Scientist: The target is a phosphotyrosine protein phosphatase I domain-containing protein from the Terrabacteria group: MTDATPRPSVLFVCVHNAGRSQMAAGFLRELGGGAVDVRSAGSMPGDRINPVAVEAMREVGIDIADQQPRVLAPAAVEASDVVVTMGCGDACPYYPGTRYEDWELDDPAGRDLDAVRTIRDEIHARVVALLESLGVAPADVGGSEASGGPVEGRAG

The starting design is a 93-residue minibinder: DRELEREAREYEREARRIIRRVERKLERERRREDREDARRKVIYYQNVAETLRQNMKNLRELLRERGLDRDEAREFLRLIRKQTRRFARRLAR

Modelled complex:
């Protein structure tokens, strides 16, 4: 998909919009480099973002601390090019012509940081694959300037 | 297309059955004394019912299109049936 003016739009949906969908949205916003419109929502939103998820994302240079869980609205689904649901019986209507994916991911709620890191890393890999499918080269995320590793197509 | 229409009617019957279950649960939650937990469940049950209604509306509109793409319609139907079965399993717990 190539788009010079309107950007592809992606909506991530999980139950609480406090962990999985927030981490996925954080990754896509950062790695998409402004080439993708990103939203997230929950079918039964929680009161606040999961602080363990915030910490896990900060470890990889992505700040989601000020994100708020929000209720999934049908209009947001209808407006999206891609809708990703995350491993539950989410209440997300389907619209013909919209691309849907279902990512079976463990729920980070109540889990310690080690467990959340595993979920985060799986989300990261899936977001990279999603960007590639949209024709968007992933941008660098808060990379170390002092990294002396081999050049592997890294930018930055 | 007779088979596609049959499958669509079958989905609509299943979806309406689940909507009735959800509406009963929604009524119980509105009367519950634990306000915070009940509010979240009310939002959830409202969203499920609205999702099923929207899916049925979108299915009916798709099937009425001139130049109906049967593969698109079958894939759409497969997706909404999968979702509805997931809801049914969640409601049974």
């Amino acid at each position: 998909m190539t788009d010079a003016t309107p950007r592809p739009s992606v909506l991530f949906v999980c139950v609480h919009n406090a962990g999985r969908s927030q981490m996925a949205a954080g990754f896509l916003r950062e790695l998409g480099g402004g080439a993708v419109d990103v939203r997230s929502a929950g079918s039964m939103p929680g009161d606040r973002i999961n602080p363990v998820a915030v910490e896990a994302m900060r470890e990889v240079g992505i700040d989601i601390a000020d994100q708020q869980p929000r209720v999934l609205a049908p209009a947001a689904v209808e407006a999206s090019d891609v809708v990703v649901t995350m491993g539950c019986g989410d209440a997300c209507p389907y619209y013909p012509g919209t691309r849907y994916e279902d990512w079976e991911l463990d729920d980070p709620a109540g889990r310690d940081l080690d467990a959340v890191r595993t979920i985060r890393d799986e989300i990261h890999a899936r977001v990279v694959a999603l960007l590639e499918s949209l024709g968007v080269a992933p941008a660098d995320v808060g990379g170390s300037e002092a990294s002396g590793g081999p050049v592997e197509g890294r930018a930055g | 297309d007779r088979e596609l229409e049959r499958e669509a009617r079958e989905y609509e019957r299943e979806a309406r059955r689940i909507i009735r279950r959800v509406e009963r649960k929604l009524e119980r939650e509105r009367r519950r004394e634990d306000r915070e937990d009940a509010r979240r469940k009310v939002i959830y049950y409202q969203n499920v019912a609205e999702t099923l209604r929207q899916n049925m509306k979108n299915l009916r509109e798709l099937l009425r299109e001139r130049g109906l793409d049967r593969d698109e319609a079958r894939e759409f139907l497969r997706l909404i049936r999968k979702q509805t079965r997931r809801f049914a399993r969640r409601l049974a717990r």

How does it sit?

Colleague: Its second and third helices lie against target loops, mainly the stretch from D90 to P96, with further contacts at the target's S43 and M44. Polar side chains hydrogen-bond to the loop backbone, while nonpolar ones cover the target's Y94, Y95 and P96. Every structure and binding effect here is computed, not measured.

Scientist: Take N58Q/F87A. On helix 2, N58 hydrogen-bonds to the target's Y94 backbone and packs against Y95 and P96. On helix 3, F87 rests on target D90 and A91. How would you classify this mutant?

Colleague: Strongly affinity-reducing, by prediction, with no reliable pose. Glutamine may overshoot the backbone, and alanine gives up packing surface, but either edit could be responsible.

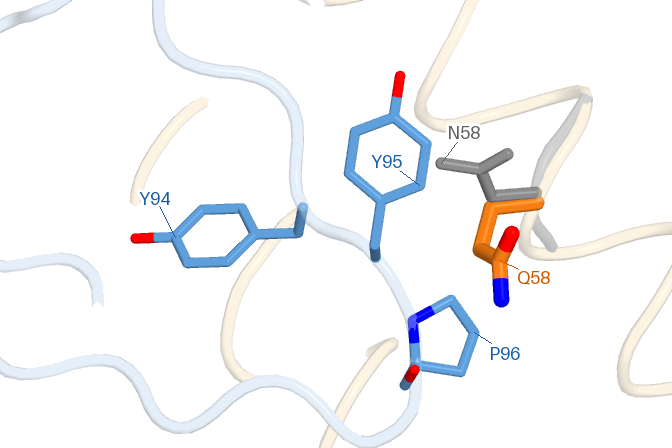
N58Q laid onto the earlier pose near target Y94, Y95 and P96, with the old side chain gray, the new one orange and target residues blue. The close-ups each come from a single predicted structure, whose polar contacts are dashed; the description keeps to bonds found in a majority of the models.

Scientist: What happens with R40N/N58F? N58 changes again, along with R40, which lies against target M44.

Colleague: Predicted binding deteriorates sharply, and the placement is again uncertain. Phenylalanine's side chain cannot hydrogen-bond. Both mutants cast suspicion on replacing N58, though neither isolates it.

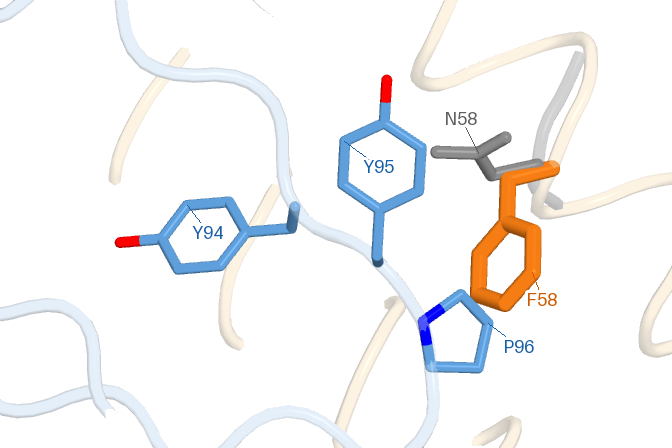
N58F laid onto the earlier pose, with target Y94, Y95 and P96.

Scientist: What is the net effect of I43Y/F76K? Binder I43 grazes target S43, while F76 covers target Y94, Y95 and P96.

Colleague: A large predicted loss. The new tyrosine reaches target V71 and the L72 backbone, but lysine only brushes target Y94, which binder L79 also releases. Putting a charge on that ring-rich patch plausibly outweighs the new contacts.

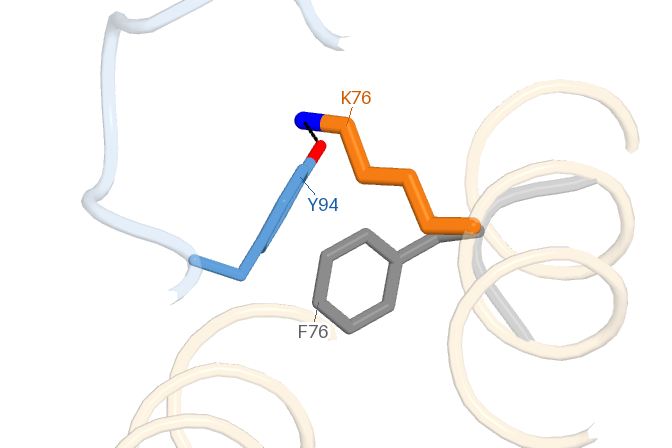
F76K beside target Y94, with the old binder laid onto the new pose.

Scientist: Assume Y44L/I80Y. Binder Y44 lightly touches target M44 and G89, and I80 sits against target Y94. Is binding predicted to drop?

Colleague: Yes, steeply, and no dependable pose emerges. Tyrosine may be too bulky at 80, or the ring at 44 may matter more than it appears.

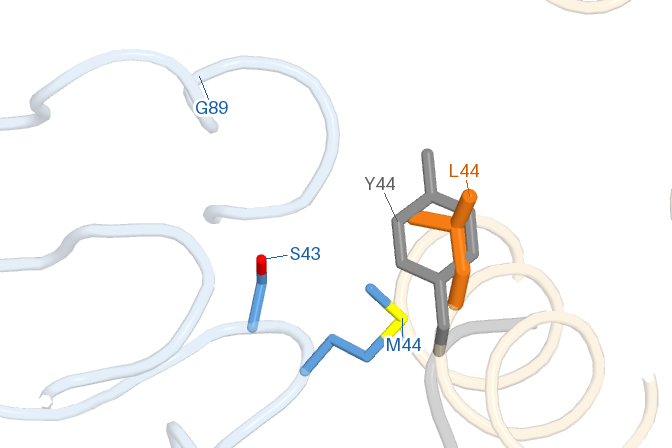
Y44L with target S43, M44 and G89.

Scientist: Should F87L, replacing the ring on target D90 and A91, bind worse than the running best, still the starting design?

Colleague: No, it is expected to bind better, and becomes the running best. Leucine keeps the contact with target D90. Binder Q83 now packs there too and E50 reaches target P74, although R86 loses its salt bridge to target D102. A smaller hydrophobic side chain may let the helices settle more comfortably.

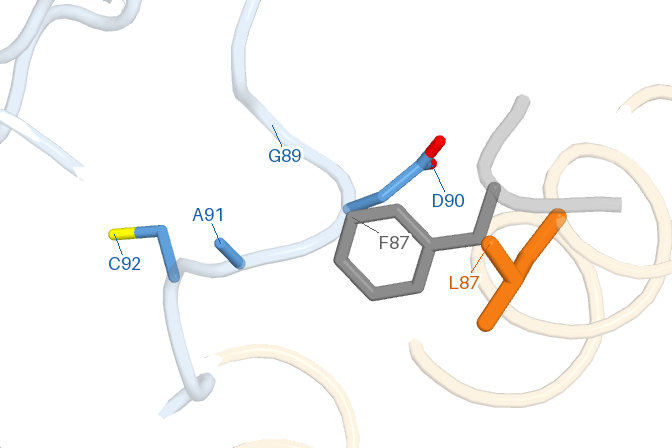
F87L with target G89, D90, A91 and C92.

Scientist: On that background, classify Q54M/L62M. Q54 lies against target P93 and Y95, and L62 against target P96.

Colleague: Affinity-reducing in the prediction. The methionines touch the same residues, so the contacts don't explain it. Losing glutamine's amide or leucine's branched shape might matter.

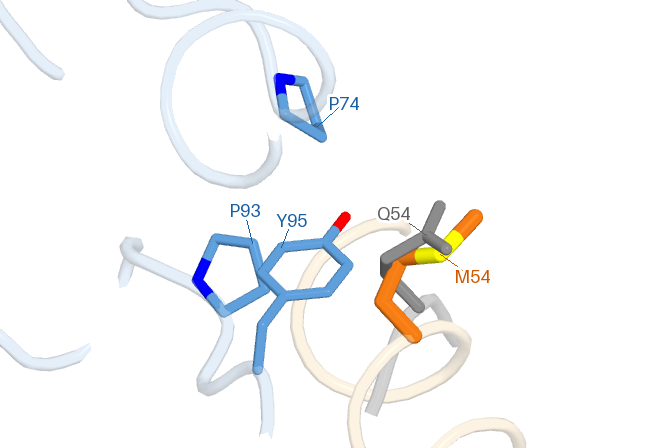
Q54M with target P74, P93 and Y95.

Scientist: What happens with E72V? Binder E72, on helix 3, just skims target P96 and G97.

Colleague: Modelled binding deteriorates. Valine makes no lasting target contact, though binder R86 regains target D102. Valine's lower helix propensity could contribute.

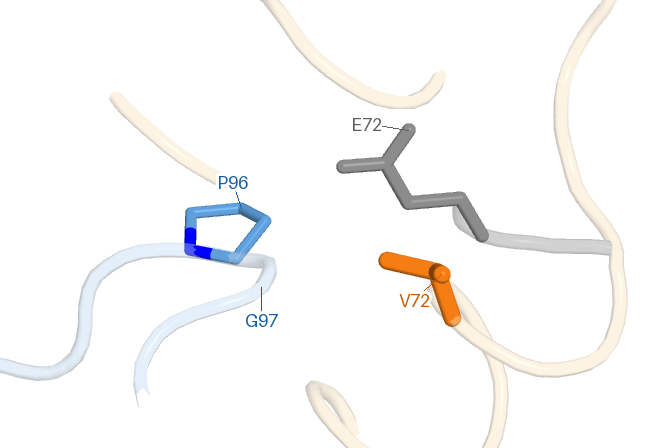
E72V with target P96 and G97.

Scientist: What is the net effect of N55Y? That asparagine on helix 2 hydrogen-bonds to the target's Y94 backbone.

Colleague: A large predicted loss, with no trustworthy pose. This edit stands alone, suggesting that a compact amide suits this backbone far better than a bulky ring.

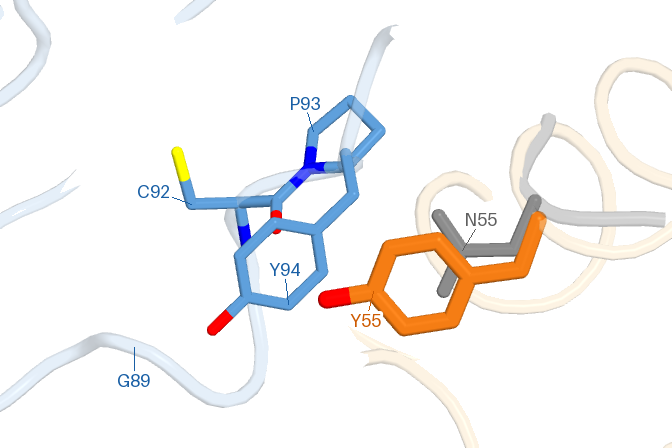
N55Y laid onto the earlier pose, with target G89, C92, P93 and Y94.

Scientist: Assume R90E, where binder R90 forms a salt bridge with target D90. Is binding predicted to drop?

Colleague: Yes. Glutamate only grazes target C88 and G89. Binder Q83 and L87 stop packing on target D90, while Y44, R86 and L87 find contacts around target C88 and G89. Losing the charge pair probably loosens the hold on the aspartate.

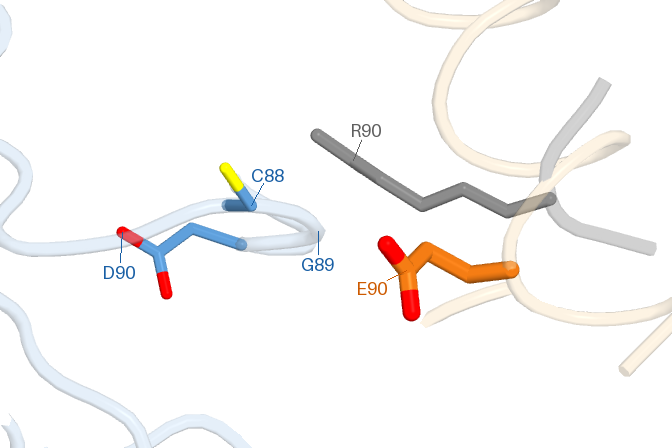
R90E with target C88, G89 and D90.

Scientist: Should V48P bind worse than the running best? V48, within helix 2, packs against target A91.

Colleague: Yes, much worse by prediction. Proline scarcely reaches target D90. Binder I43 gains target M44, but Y44 loses it, and R40 loses a salt bridge to target D47. Proline lacks the backbone NH a helix needs, so it likely distorts this one.

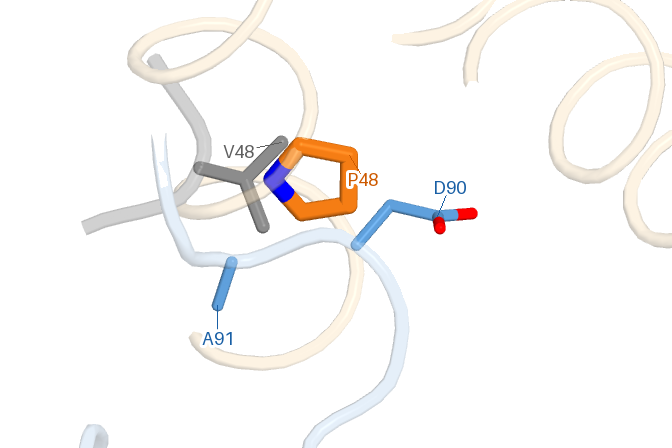
V48P with target D90 and A91.

Scientist: Classify E72K, another edit to the glutamate at the edge of target P96 and G97.

Colleague: Predicted to be affinity-reducing. Lysine only brushes target P96. It suits helices, so helix propensity can't account for both results here. The negative charge may help, though the contacts don't show how.

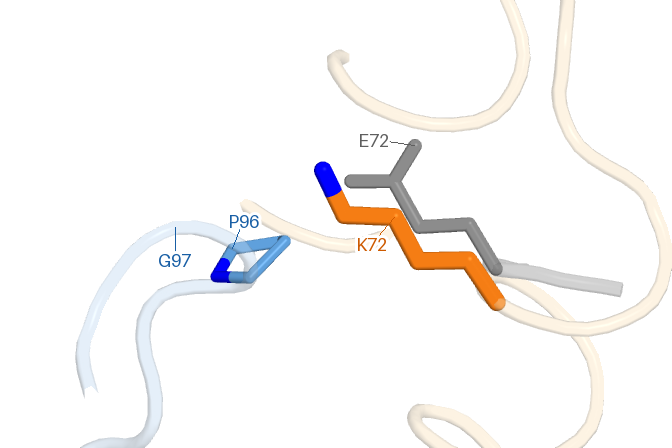
E72K with target P96 and G97.

Scientist: What happens with Q83G? Q83 hydrogen-bonds to the target backbone at G89 and C92, and packs against D90 and Y94.

Colleague: Computed binding deteriorates. Only a faint touch on target D90 remains. Glycine has no side chain to bridge the loop, and may also make helix 3 floppier.

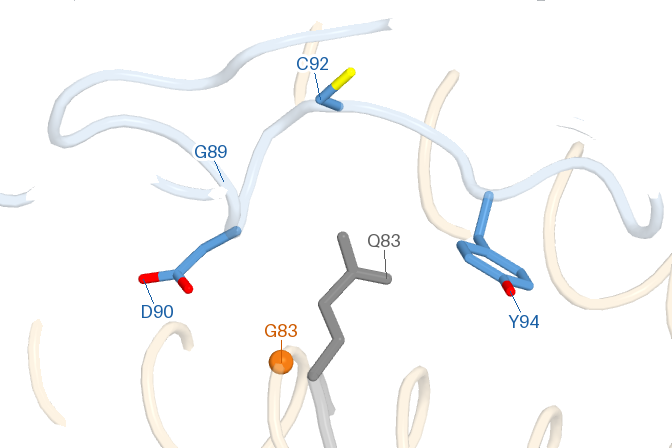
Q83G with target G89, D90, C92 and Y94.

Scientist: What is the net effect of N55M/F76Y? These replace the amide bonded to the target's Y94 backbone and the ring over Y94, Y95 and P96.

Colleague: A large predicted loss. Methionine trades the hydrogen bond for packing on target P93. Tyrosine keeps the ring's contacts and bonds to the target's Y94 backbone, while binder Q83 gains a bond to the target's D90 backbone. Given N55Y, I suspect the missing asparagine, but F76Y isn't tested alone.

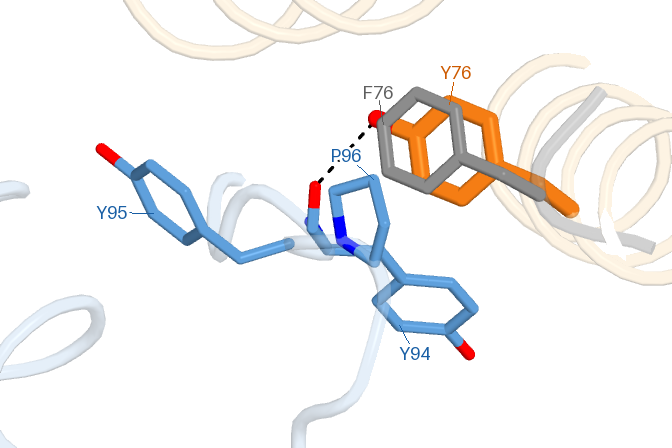
F76Y with target Y94, Y95 and P96.

Scientist: Assume R90V, another replacement for the arginine paired with target D90. Is binding predicted to drop?

Colleague: Yes, substantially. Valine has no persistent target contact. Binder R86 takes over the salt bridge, but E50, I80 and Q83 lose contacts with target P74, Y94 and G89, respectively. Since a neutral residue also loses, the arginine itself seems valuable.

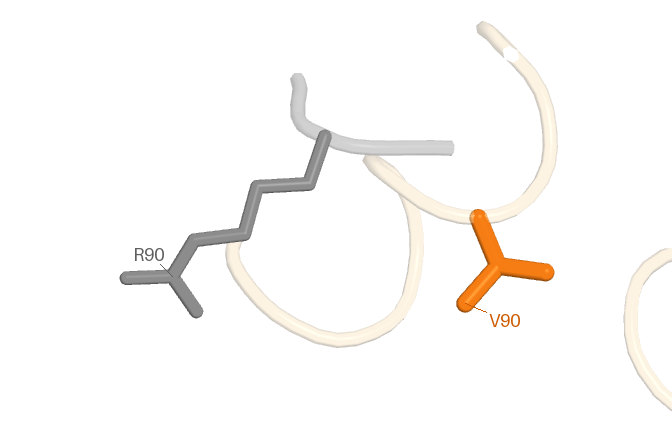
R90V with the old binder laid onto the new pose and no target residue near enough to draw.

Scientist: Should N47V/D71R bind worse than the running best? Binder N47 hydrogen-bonds to the target's S43 backbone, and binder D71 has no regular target contact.

Colleague: No, it is predicted to bind better, and is carried forward alongside F87L. Valine packs against target S43 and A91, and binder Q83 shifts a backbone bond from target G89 to D90. The arginine stays off the interface. Nonpolar packing may suit 47 better, but the charge reversal could also contribute.

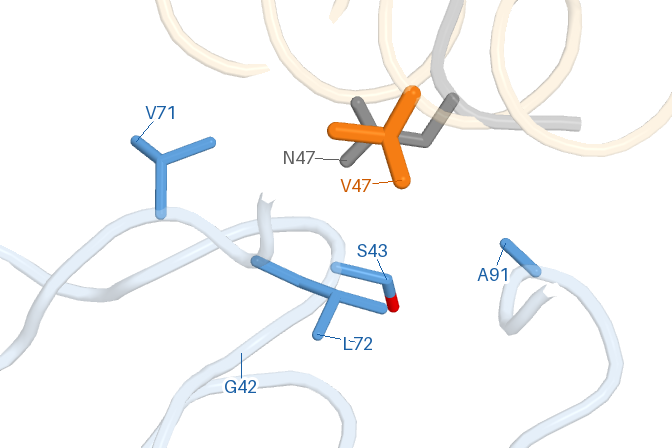
N47V with target G42, S43, V71, L72 and A91.

Scientist: Against that running best, classify E75R/L77I. Both are on helix 3, and neither consistently touches the target.

Colleague: Predicted to be neutral, so the running best stays. Both remain out of contact, which probably explains it, although binder F76 slips off target Y95.

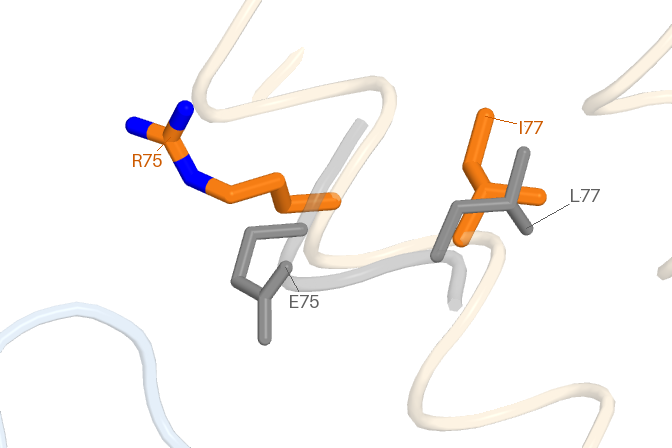
E75R and L77I, with no target residue close enough to draw.

Scientist: What happens with E75R/F76L, pairing that same edit with a change to the ring over target Y94, Y95 and P96?

Colleague: Predicted binding deteriorates. Leucine keeps target Y94 and P96 but misses Y95. Binder R75 and E72 gain contacts with target Y94, yet I80 loses it, and L62 leaves target P96. E75R appeared in a neutral mutant, so the smaller side chain at 76 is the likelier cause.

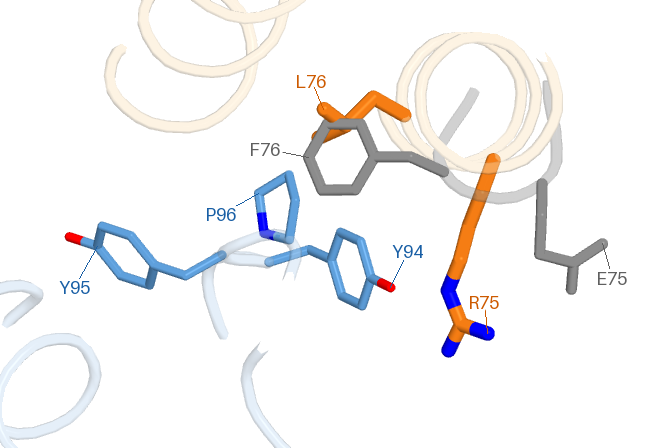
F76L and E75R with target Y94, Y95 and P96.

Scientist: Which design comes out best overall?

Colleague: N47V/D71R/F87L, which has a confidently modelled interface and is predicted to bind far better than the start: DRELEREAREYEREARRIIRRVERKLERERRREDREDARRKVIYYQVVAETLRQNMKNLRELLRERGLDRREAREFLRLIRKQTRRLARRLAR

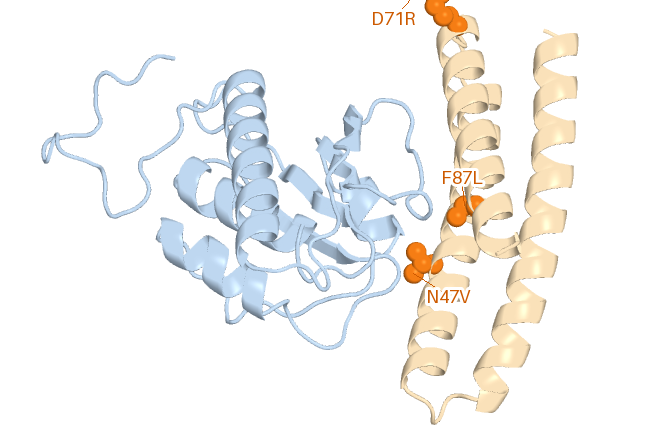
The final complex, target pale blue and binder pale orange, with side chains that differ from the start as orange spheres.

Scientist: So what does this target want from a binder?

Colleague: The predictions favor side chains that hydrogen-bond to its loop backbone: binder N55 and N58 at target Y94, T51 at target A91, and Q83 at target D90 and C92. They favor nonpolar cover over target Y94 to P96, from binder F76, I80 and L62, with Q54 against target P93 and Y95. At target D90, they favor binder R90 for charge pairing and leucine over phenylalanine at 87. Valine at binder 47 appears to suit target S43 and A91, though it arrives together with D71R.

They disfavor replacing binder N55, R90 or even the peripheral E72, and putting proline at 48 or glycine at 83. Replacing N58 or F76, or enlarging I80, also looks risky, though that evidence comes only from paired edits.